# A helical minibinder against RecO

Target, the DNA repair protein RecO from Anaeromyxobacter sp. (possibly a single domain): MTERLKLTGLVLRAVDYGESDRVVTLLTRERGKVSGFARGARASRRRFGGALEPFTLLVAEARERPGSDMLGLESVSVLRAHGGIRGELARIACAGYAAELSRELVRDHEPHAELLALLLEYLGALDAGPARPEGLRAFELGALRAAGLMPRVDACVACGGALGPEGRVRFDPGQGGVLCPPCAPAAAPGAPWVSIAAASALARLQAEGLAGASAALPPSVGREARDALAAFLEHHLGRRLAARRFLDEVGPLLGD

Starting binder, 64 residues: KKSKKKKEMEDKILNVLMKPVRKIIKRLRKKASSSDGSLSSEEEEELMFAEWTLQLLKAFAAAR

A model of the two together, with the target as the first chain:
Amino acid sequence: MTERLKLTGLVLRAVDYGESDRVVTLLTRERGKVSGFARGARASRRRFGGALEPFTLLVAEARERPGSDMLGLESVSVLRAHGGIRGELARIACAGYAAELSRELVRDHEPHAELLALLLEYLGALDAGPARPEGLRAFELGALRAAGLMPRVDACVACGGALGPEGRVRFDPGQGGVLCPPCAPAAAPGAPWVSIAAASALARLQAEGLAGASAALPPSVGREARDALAAFLEHHLGRRLAARRFLDEVGPLLGD
Amino acid sequence: KKSKKKKEMEDKILNVLMKPVRKIIKRLRKKASSSDGSLSSEEEEELMFAEWTLQLLKAFAAAR
């Protein structure tokens, strides 16, 4: 018994399979994260027209396959190709990282409308203009919020007290945020110190989202924010994202 | 639209990435095809990342 499905989804990953086929990961409105088998997608443009490329928003006609977790893709219609992303290496790296992070933060088959909307907004920005490190920070914070993992960076997680206007705080991913100097001894031994400027930048980007990313951060503040979020993500995911290596190499193009 | 300096930096980074990515793919595909070889979940993710990265880098190079 195979039922026909109509899914609106974003291609998060597409890999070649065998001589003529592709396997894609879609983040869909209707079914959350799904895998699809695209028979013949490498060999012919007739069925899929080259549409199964990373970062493409499309409508897919698909069927469930008995005994399989993968859907069979029958046809697709492109809604947004996001072709501008492929024109610059830095845009590709940021989009790839955002797709990997999104794939890792969602469970299969559970819709996640907030994360899909955020990712589409971010990919739209990368499609239209240059990649900026502040945009990636805002995306990371929005993705963490959507996953229920938002770090507390505007007040001490231990006492609830306001952070002062300057100085340093400890950032403890295990406790979910920053600790003011009086509470800092409660942080895990390896928790780094970060400047109030960096904590304030993260708090602003949490509040303003991608719109707040148009304002450049001082480079040292930006690097602190980057490193703090990388540690936070590694803690909660239990590993480093594979795309981080790619991001590190494009750092000079981003202005990091 | 891109400056000559930016294009040269992109070419350098592209070359730095392509070689190790291809080496990862070759190593892990060879391991996966051996008689006693299966990939750990970490190795499967590393292979998928490398293959996906290579696909993106090739698309970038072709679009230039």

The site on RecO combined hydrophobic residues, including L89, I92, F246 and L253, with charged ones such as R13 and E88. Binder helix 1 lay against target L89 and the stretch from F246 to L253. Helix 2 ran from target R239 and A242, past R13, P54 and F55, to the patch at G87 to L89.

All structures and outcomes here came from computational prediction rather than measurement, and real binding may differ. Each step mutated the running best, initially the starting design.

## The two helices and their charged surroundings

Step 1 made F60W in helix 2, where the binder's phenylalanine rested on target G87, E88, L89 and I92. With this mutation, binding was predicted to be much poorer. The variant could not be placed reliably, so no contacts explained the result, though the larger ring may have suited this patch less well.

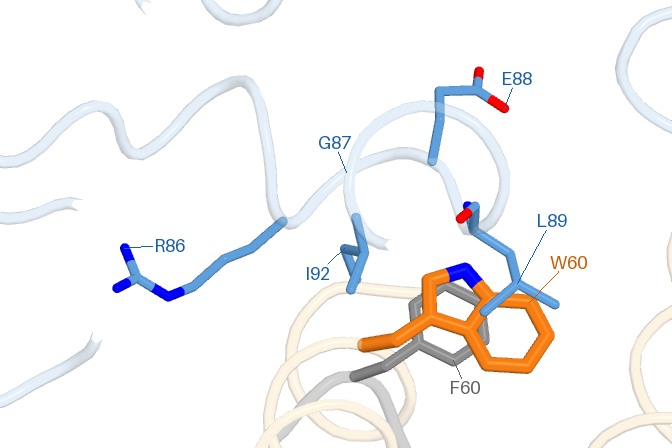
F60W beside target R86, G87, E88, L89 and I92, with the old side chain gray, the new one orange and target residues blue. Dashes in these pictures mark polar contacts in a single prediction; the text counts only contacts that most of the models share.

Step 2 made E46F, replacing a helix 2 glutamate that had no lasting contact with RecO. Against the running best, it was predicted to leave a far poorer binder. No dependable binding arrangement emerged, and the cause remained unclear. A position without contacts was evidently not free to take any side chain.

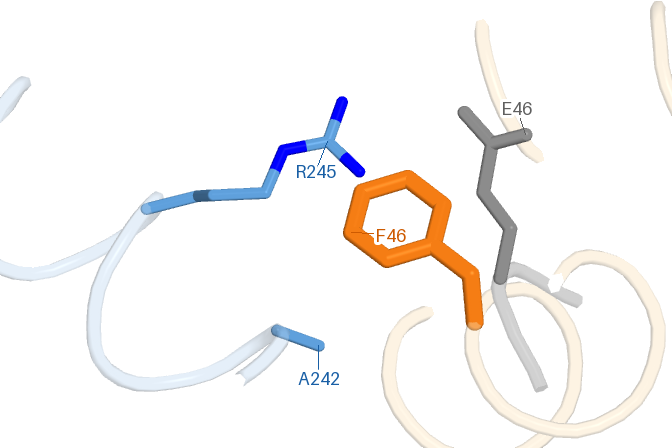
E46F near target A242 and R245.

Step 3 combined K6T with F60W. Binder K6, in helix 1, had formed a salt bridge with target E88, part of the patch under binder F60. In summary, the pair was a large predicted setback. The binder's placement was again uncertain. Threonine cannot form a salt bridge, but F60W alone had already done badly, so the cost of K6T was unknown.

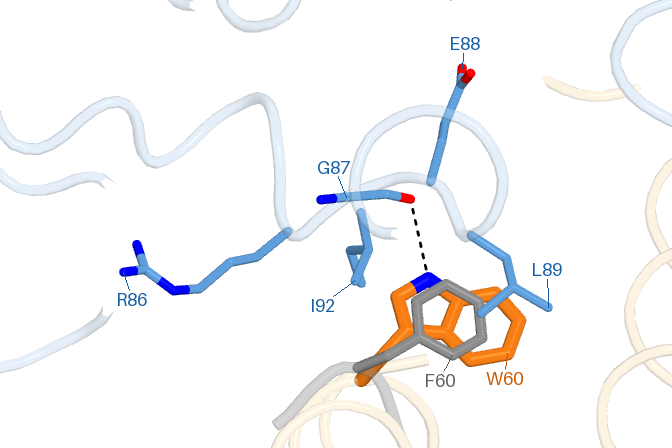
F60W from the K6T pair, with target R86 to L89 and I92.

Step 4 made L17F in helix 1, where the leucine lay against target F246 and E249. The binder ended up with worse modelled binding. Phenylalanine reached the same two residues, which suggested that its rigid ring added bulk without finding another partner.

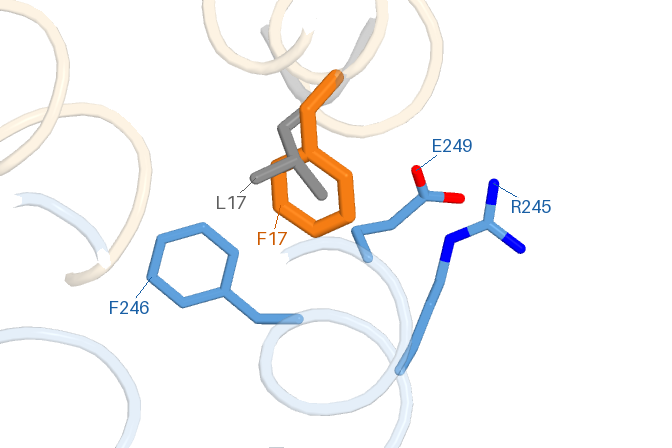
L17F beside target R245, F246 and E249.

Step 5 paired F49N with F60W. Binder F49 had touched target A242 and A243, while F60 covered the patch around target L89. This variant was predicted to be a weaker binder than the running best.

Binder N49 kept the contact with target A242 and hydrogen-bonded to R13 and R103, while W60 sat on target E88, L89 and I92 but not G87. Elsewhere, binder E10 lost its hydrogen bond to the target L89 backbone, and binder T53 left target F246. The drop was smaller than for F60W alone, suggesting that the asparagine offset part of the tryptophan's cost.

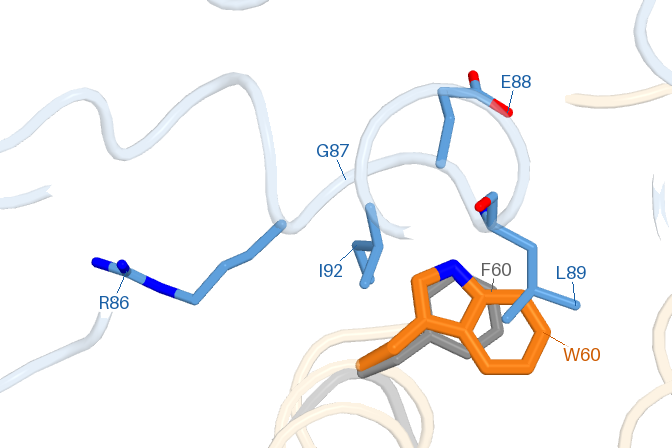
F60W from the F49N pair, with target R86 to L89 and I92.

Step 6 made K6S and E45R. Binder K6 had paired with target E88, and binder E45 with target R239, although it also lay near the target's acidic E104. As a result of these mutations, predicted affinity was lost. The serine only grazed target L253, and the arginine pressed against the likewise positive R239. Giving up two salt bridges was a plausible cause, but the mutations' shares could not be separated.

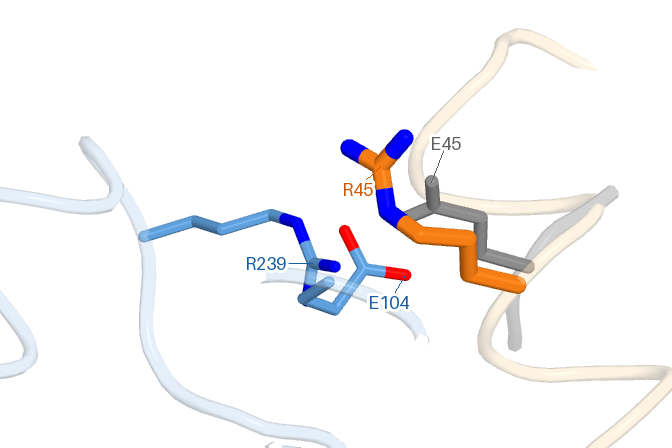
E45R with target E104 and R239.

Step 7 made V16H and F60H. Binder V16 had just reached target E249, and F60 had lain on target G87 to L89 and I92. With both histidines, binding was expected to be comparable, and the running best was retained.

Binder H16 stayed marginal. H60 kept target E88, L89 and I92 and hydrogen-bonded to the R86 backbone, while binder F49 gained contact with target F246. A compact polar ring thus seemed acceptable at position 60, at least in this pair.

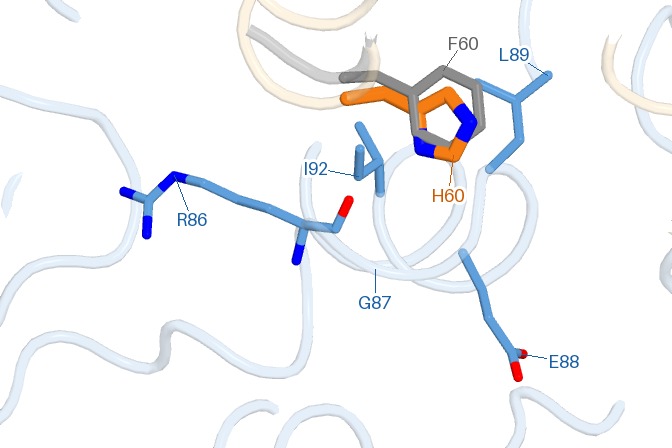
F60H with target R86, G87, E88, L89 and I92.

Step 8 made Q55K in helix 2, where the glutamine brushed target A14, R22, E53 and P54. Against the running best, this was predicted to give a poorer binder. Lysine formed a salt bridge with target E53 but also approached the positive R22. Binder F49 gained target F246, whereas binder W52 lost target R13 and binder E10 lost its backbone hydrogen bond. Repulsion and these losses may have outweighed the new ion pair.

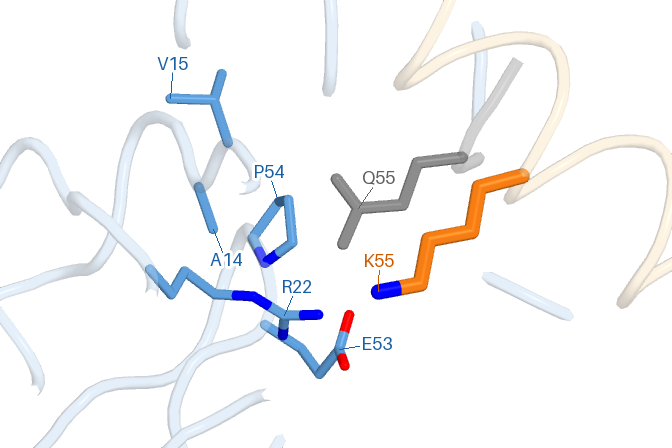
Q55K among target A14, R22, E53 and P54.

## Helix 1 against target L89 and L253

Step 9 made E10L. The binder's glutamate had hydrogen-bonded to the backbone of target L89 and lain against L89 and L253. The computed verdict was a setback. Leucine found no stable partner, and the binder sat differently on RecO. Despite the hydrophobic neighbours, the glutamate's hydrogen bond probably helped to position the helix, a role that a leucine side chain cannot fill.

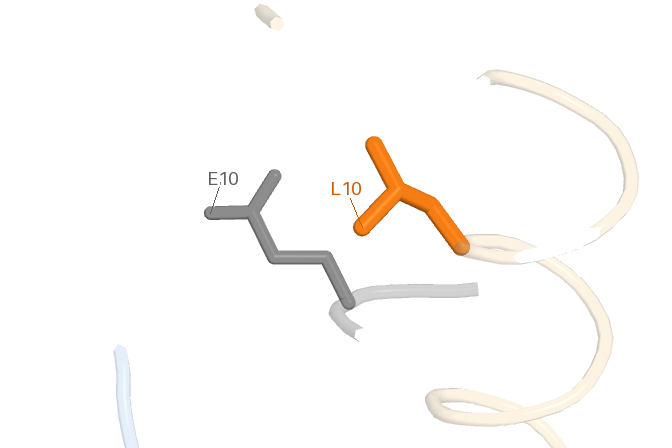
E10L, with the old binder laid onto the new pose and no target residue near enough to draw.

Step 10 made M9V, shortening a binder side chain that spanned target P252 and L253. In the prediction, the binder ended up binding worse. Valine touched only L253, and neighbouring binder E10 lost its hydrogen bond to target L89. Methionine's reach probably mattered, and valine's branching close to the backbone is also less favourable in a helix.

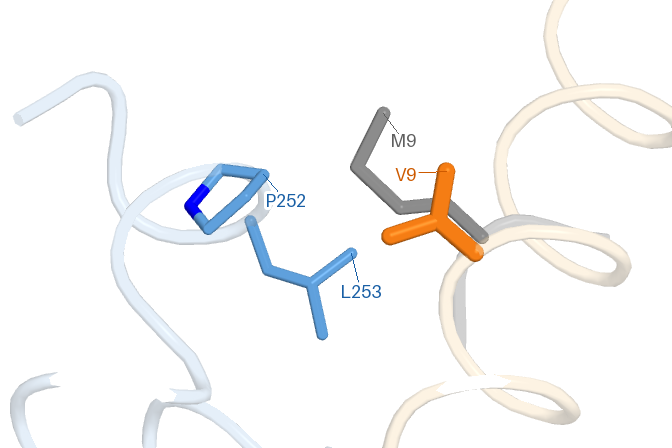
M9V beside target P252 and L253.

Step 11 made E10V, again replacing the glutamate that engaged target L89 and L253. The variant was modelled as a weaker binder than the running best. Valine held no persistent contact, and the binder shifted: its P20 now met target V250, and its V21 met target L89 and F246. Meanwhile binder K2, K6 and M9 lost their links to target G87, E88 and P252, respectively. This supported a positioning role for the glutamate.

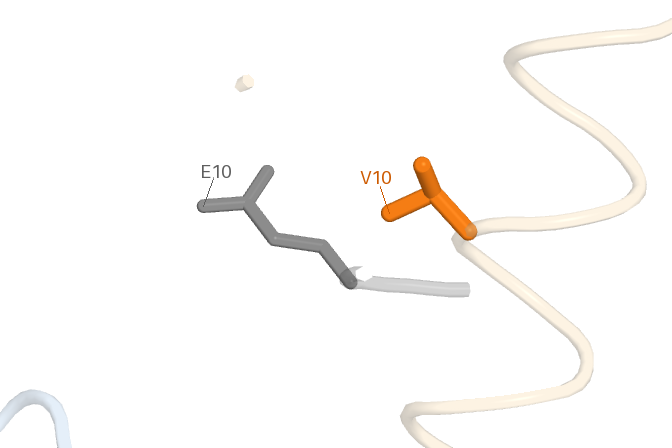
E10V, with the old binder laid onto the new pose and no target residue within drawing range.

Step 12 made E10Y, putting an aromatic ring in place of that same glutamate beside target L89 and L253. As a result, much of the predicted affinity was lost. No trustworthy complex was obtained. Tyrosine can form hydrogen bonds, but presumably, like leucine and valine, it could not reproduce the glutamate's geometry and charge.

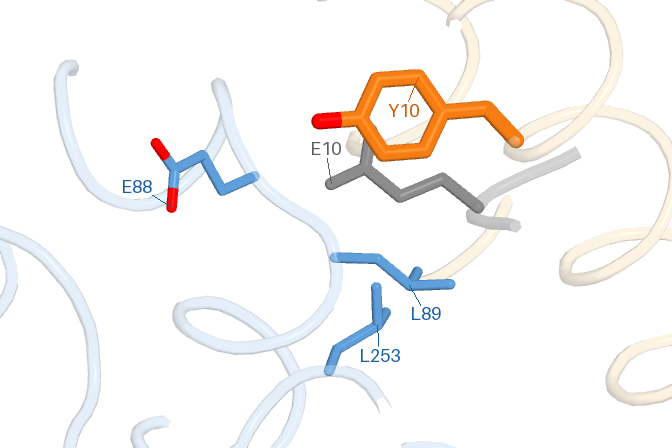
E10Y laid onto the earlier design's pose, with target E88, L89 and L253.

## Helix 2 and the target's arginines

Step 13 made E46R, reversing the charge of a binder residue with no regular target partner. With this mutation, binding was expected to be poorer. Arginine found no partner either, so direct contacts did not explain the result. With target R245 nearby, both E46R and E46F may have removed a helpful longer-range attraction.

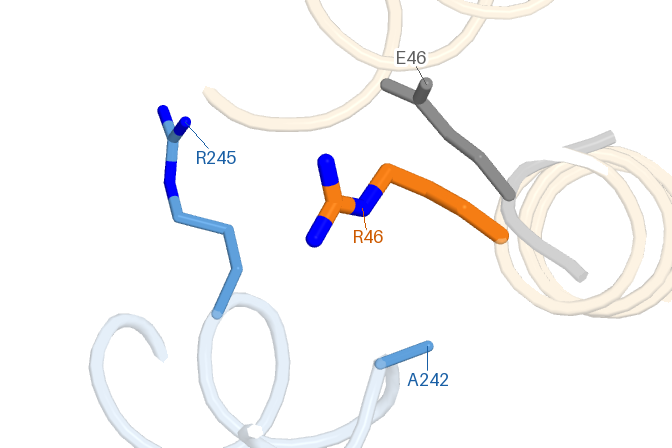
E46R near target A242 and R245.

Step 14 made P20A and Q55V. Binder P20, in helix 1, had made no sustained contact, and Q55 had skimmed target A14, R22, E53 and P54. Against the running best, the pair was predicted to give a better binder, and both mutations were carried forward.

Binder A20 still lacked a steady partner, and V55 lightly touched target A14 and R22. Elsewhere, binder E46 gained a salt bridge with target R245, and binder W52 reached target A14. Removing proline may have steadied helix 1, and a small neutral residue may have suited the mixed charges around position 55. Neither mutation was tested alone.

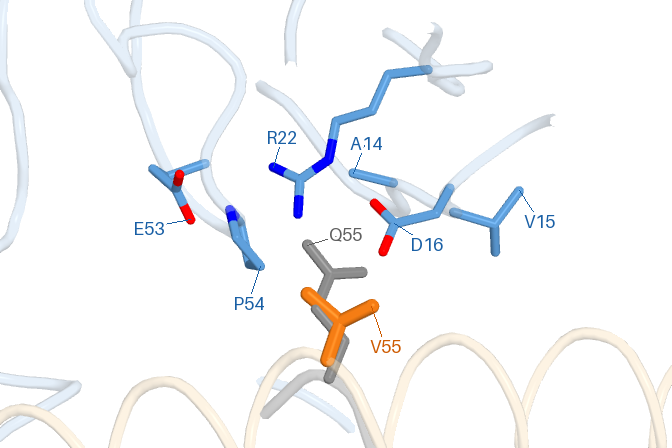
Q55V among target A14, V15, R22, E53 and P54.

Step 15 made E42K and F49I on the new running best. There, binder E42 had no consistent contact, and F49 lay on target A242, A243 and F246. In summary, this was a predicted setback. The lysine came just within reach of the positive target R239, and isoleucine retained only A242. Charge repulsion could have contributed, as could giving up packing without any polar bond in return.

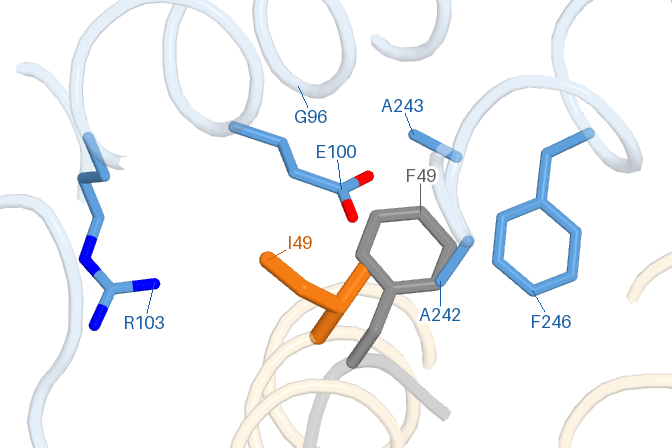
F49I with target E100, R103, A242, A243 and F246.

Step 16 made E45W and F49K. Binder E45 had only grazed target R239 in this running best, while F49 contacted target A242, A243 and F246. The binder ended up with far worse predicted binding. Its position on RecO could not be established. Lysine may have been repelled by target R13 and R103, but the bulky tryptophan could equally have been responsible.

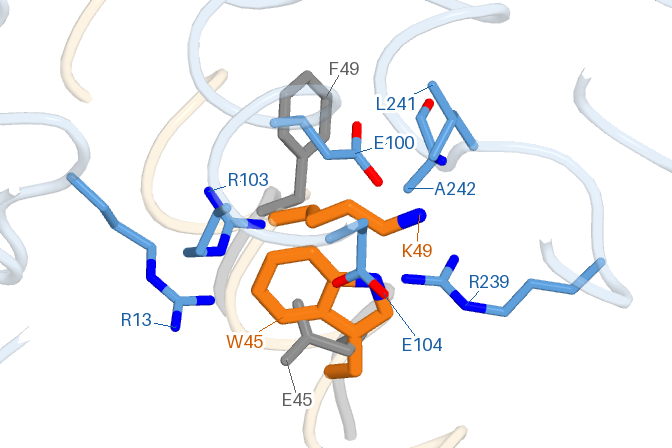
E45W and F49K laid onto the earlier design's pose, with target R13, R103, E104, R239 and A242.

Step 17 made F49N alone, removing the binder's ring from target A242, A243 and F246. This variant was predicted to be a far stronger binder than the running best, and it took that place.

Asparagine stayed against target A242 and hydrogen-bonded to R13 and R103, as in step 5. The gain came even though binder E46 lost its salt bridge with target R245. An amide oxygen can accept hydrogen bonds from arginine, so this spot probably rewarded a neutral polar partner more than hydrophobic bulk. Neither isoleucine nor lysine had offered such an acceptor.

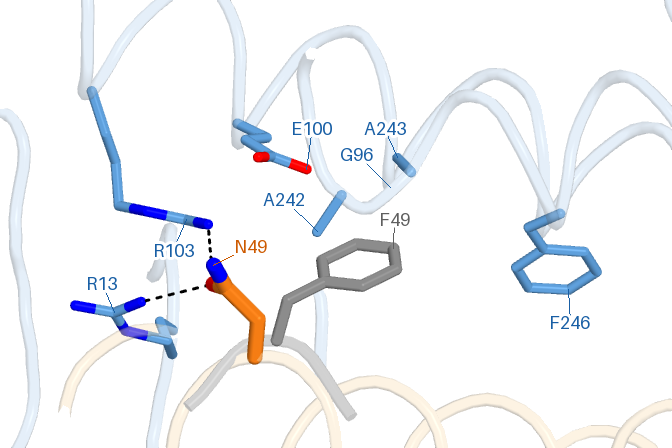
F49N with target R13, R103, A242, A243 and F246.

Step 18 made F60W in this new background, where the binder's phenylalanine still covered target G87, E88, L89 and I92. As a result, computed affinity was lost, and F60 was kept.

Tryptophan retained all of those partners except G87. Binder K2 replaced K6 in the salt bridge with target E88, and binder M9 left target P252. Binder E10 lost its backbone hydrogen bond and approached the similarly charged E88. The larger ring seemed to disturb helix 1, which shared this patch with helix 2.

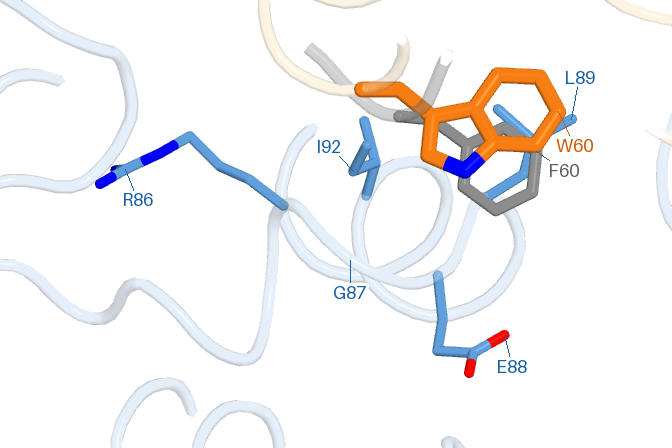
F60W beside target R86, G87, E88, L89 and I92.

## The whole interface

The best design overall came from step 17 and carried P20A, F49N and Q55V. It was predicted to bind far better than the start, and its interface was modelled with confidence.

Final sequence: KKSKKKKEMEDKILNVLMKAVRKIIKRLRKKASSSDGSLSSEEEEELMNAEWTLVLLKAFAAAR

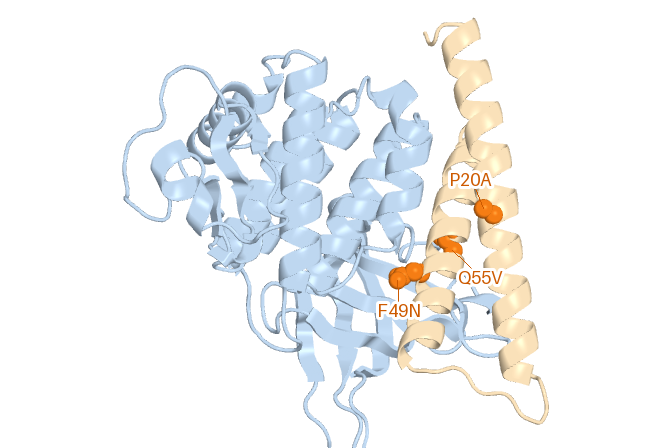
The final complex, with the target pale blue, the binder pale orange and side chains that differ from the start as orange spheres.

The predictions favoured a largely hydrophobic face spanning both helices. On helix 1, binder M9, I13 and L17 covered target L89 and the surface from F246 to L253, with methionine preferred to valine at 9 and leucine to phenylalanine at 17. On helix 2, binder M48 and W52 lay on the target strand around R13, while binder T53, L56 and L57 met target F246. These five positions and I13 were never varied, so their preferences remained untested.

Specific polar contacts appeared to position that face. The favoured binder residues were asparagine at 49, facing target R13 and R103, and glutamate at 10, bonded to the target L89 backbone. Binder K6 supplied a salt bridge to target E88. Position 60 suited a compact ring, either phenylalanine or possibly histidine, and alanine at 20 with valine at 55 was favoured as a pair.

The predictions argued against tryptophan at binder position 60, hydrophobic or aromatic replacements at 10, lysine at 55, and phenylalanine or arginine at 46. More broadly, every variant that added a lysine or arginine to helix 2 fared worse, although several carried a second mutation. Beside this target's arginines, the predictions favoured neutral or acidic side chains.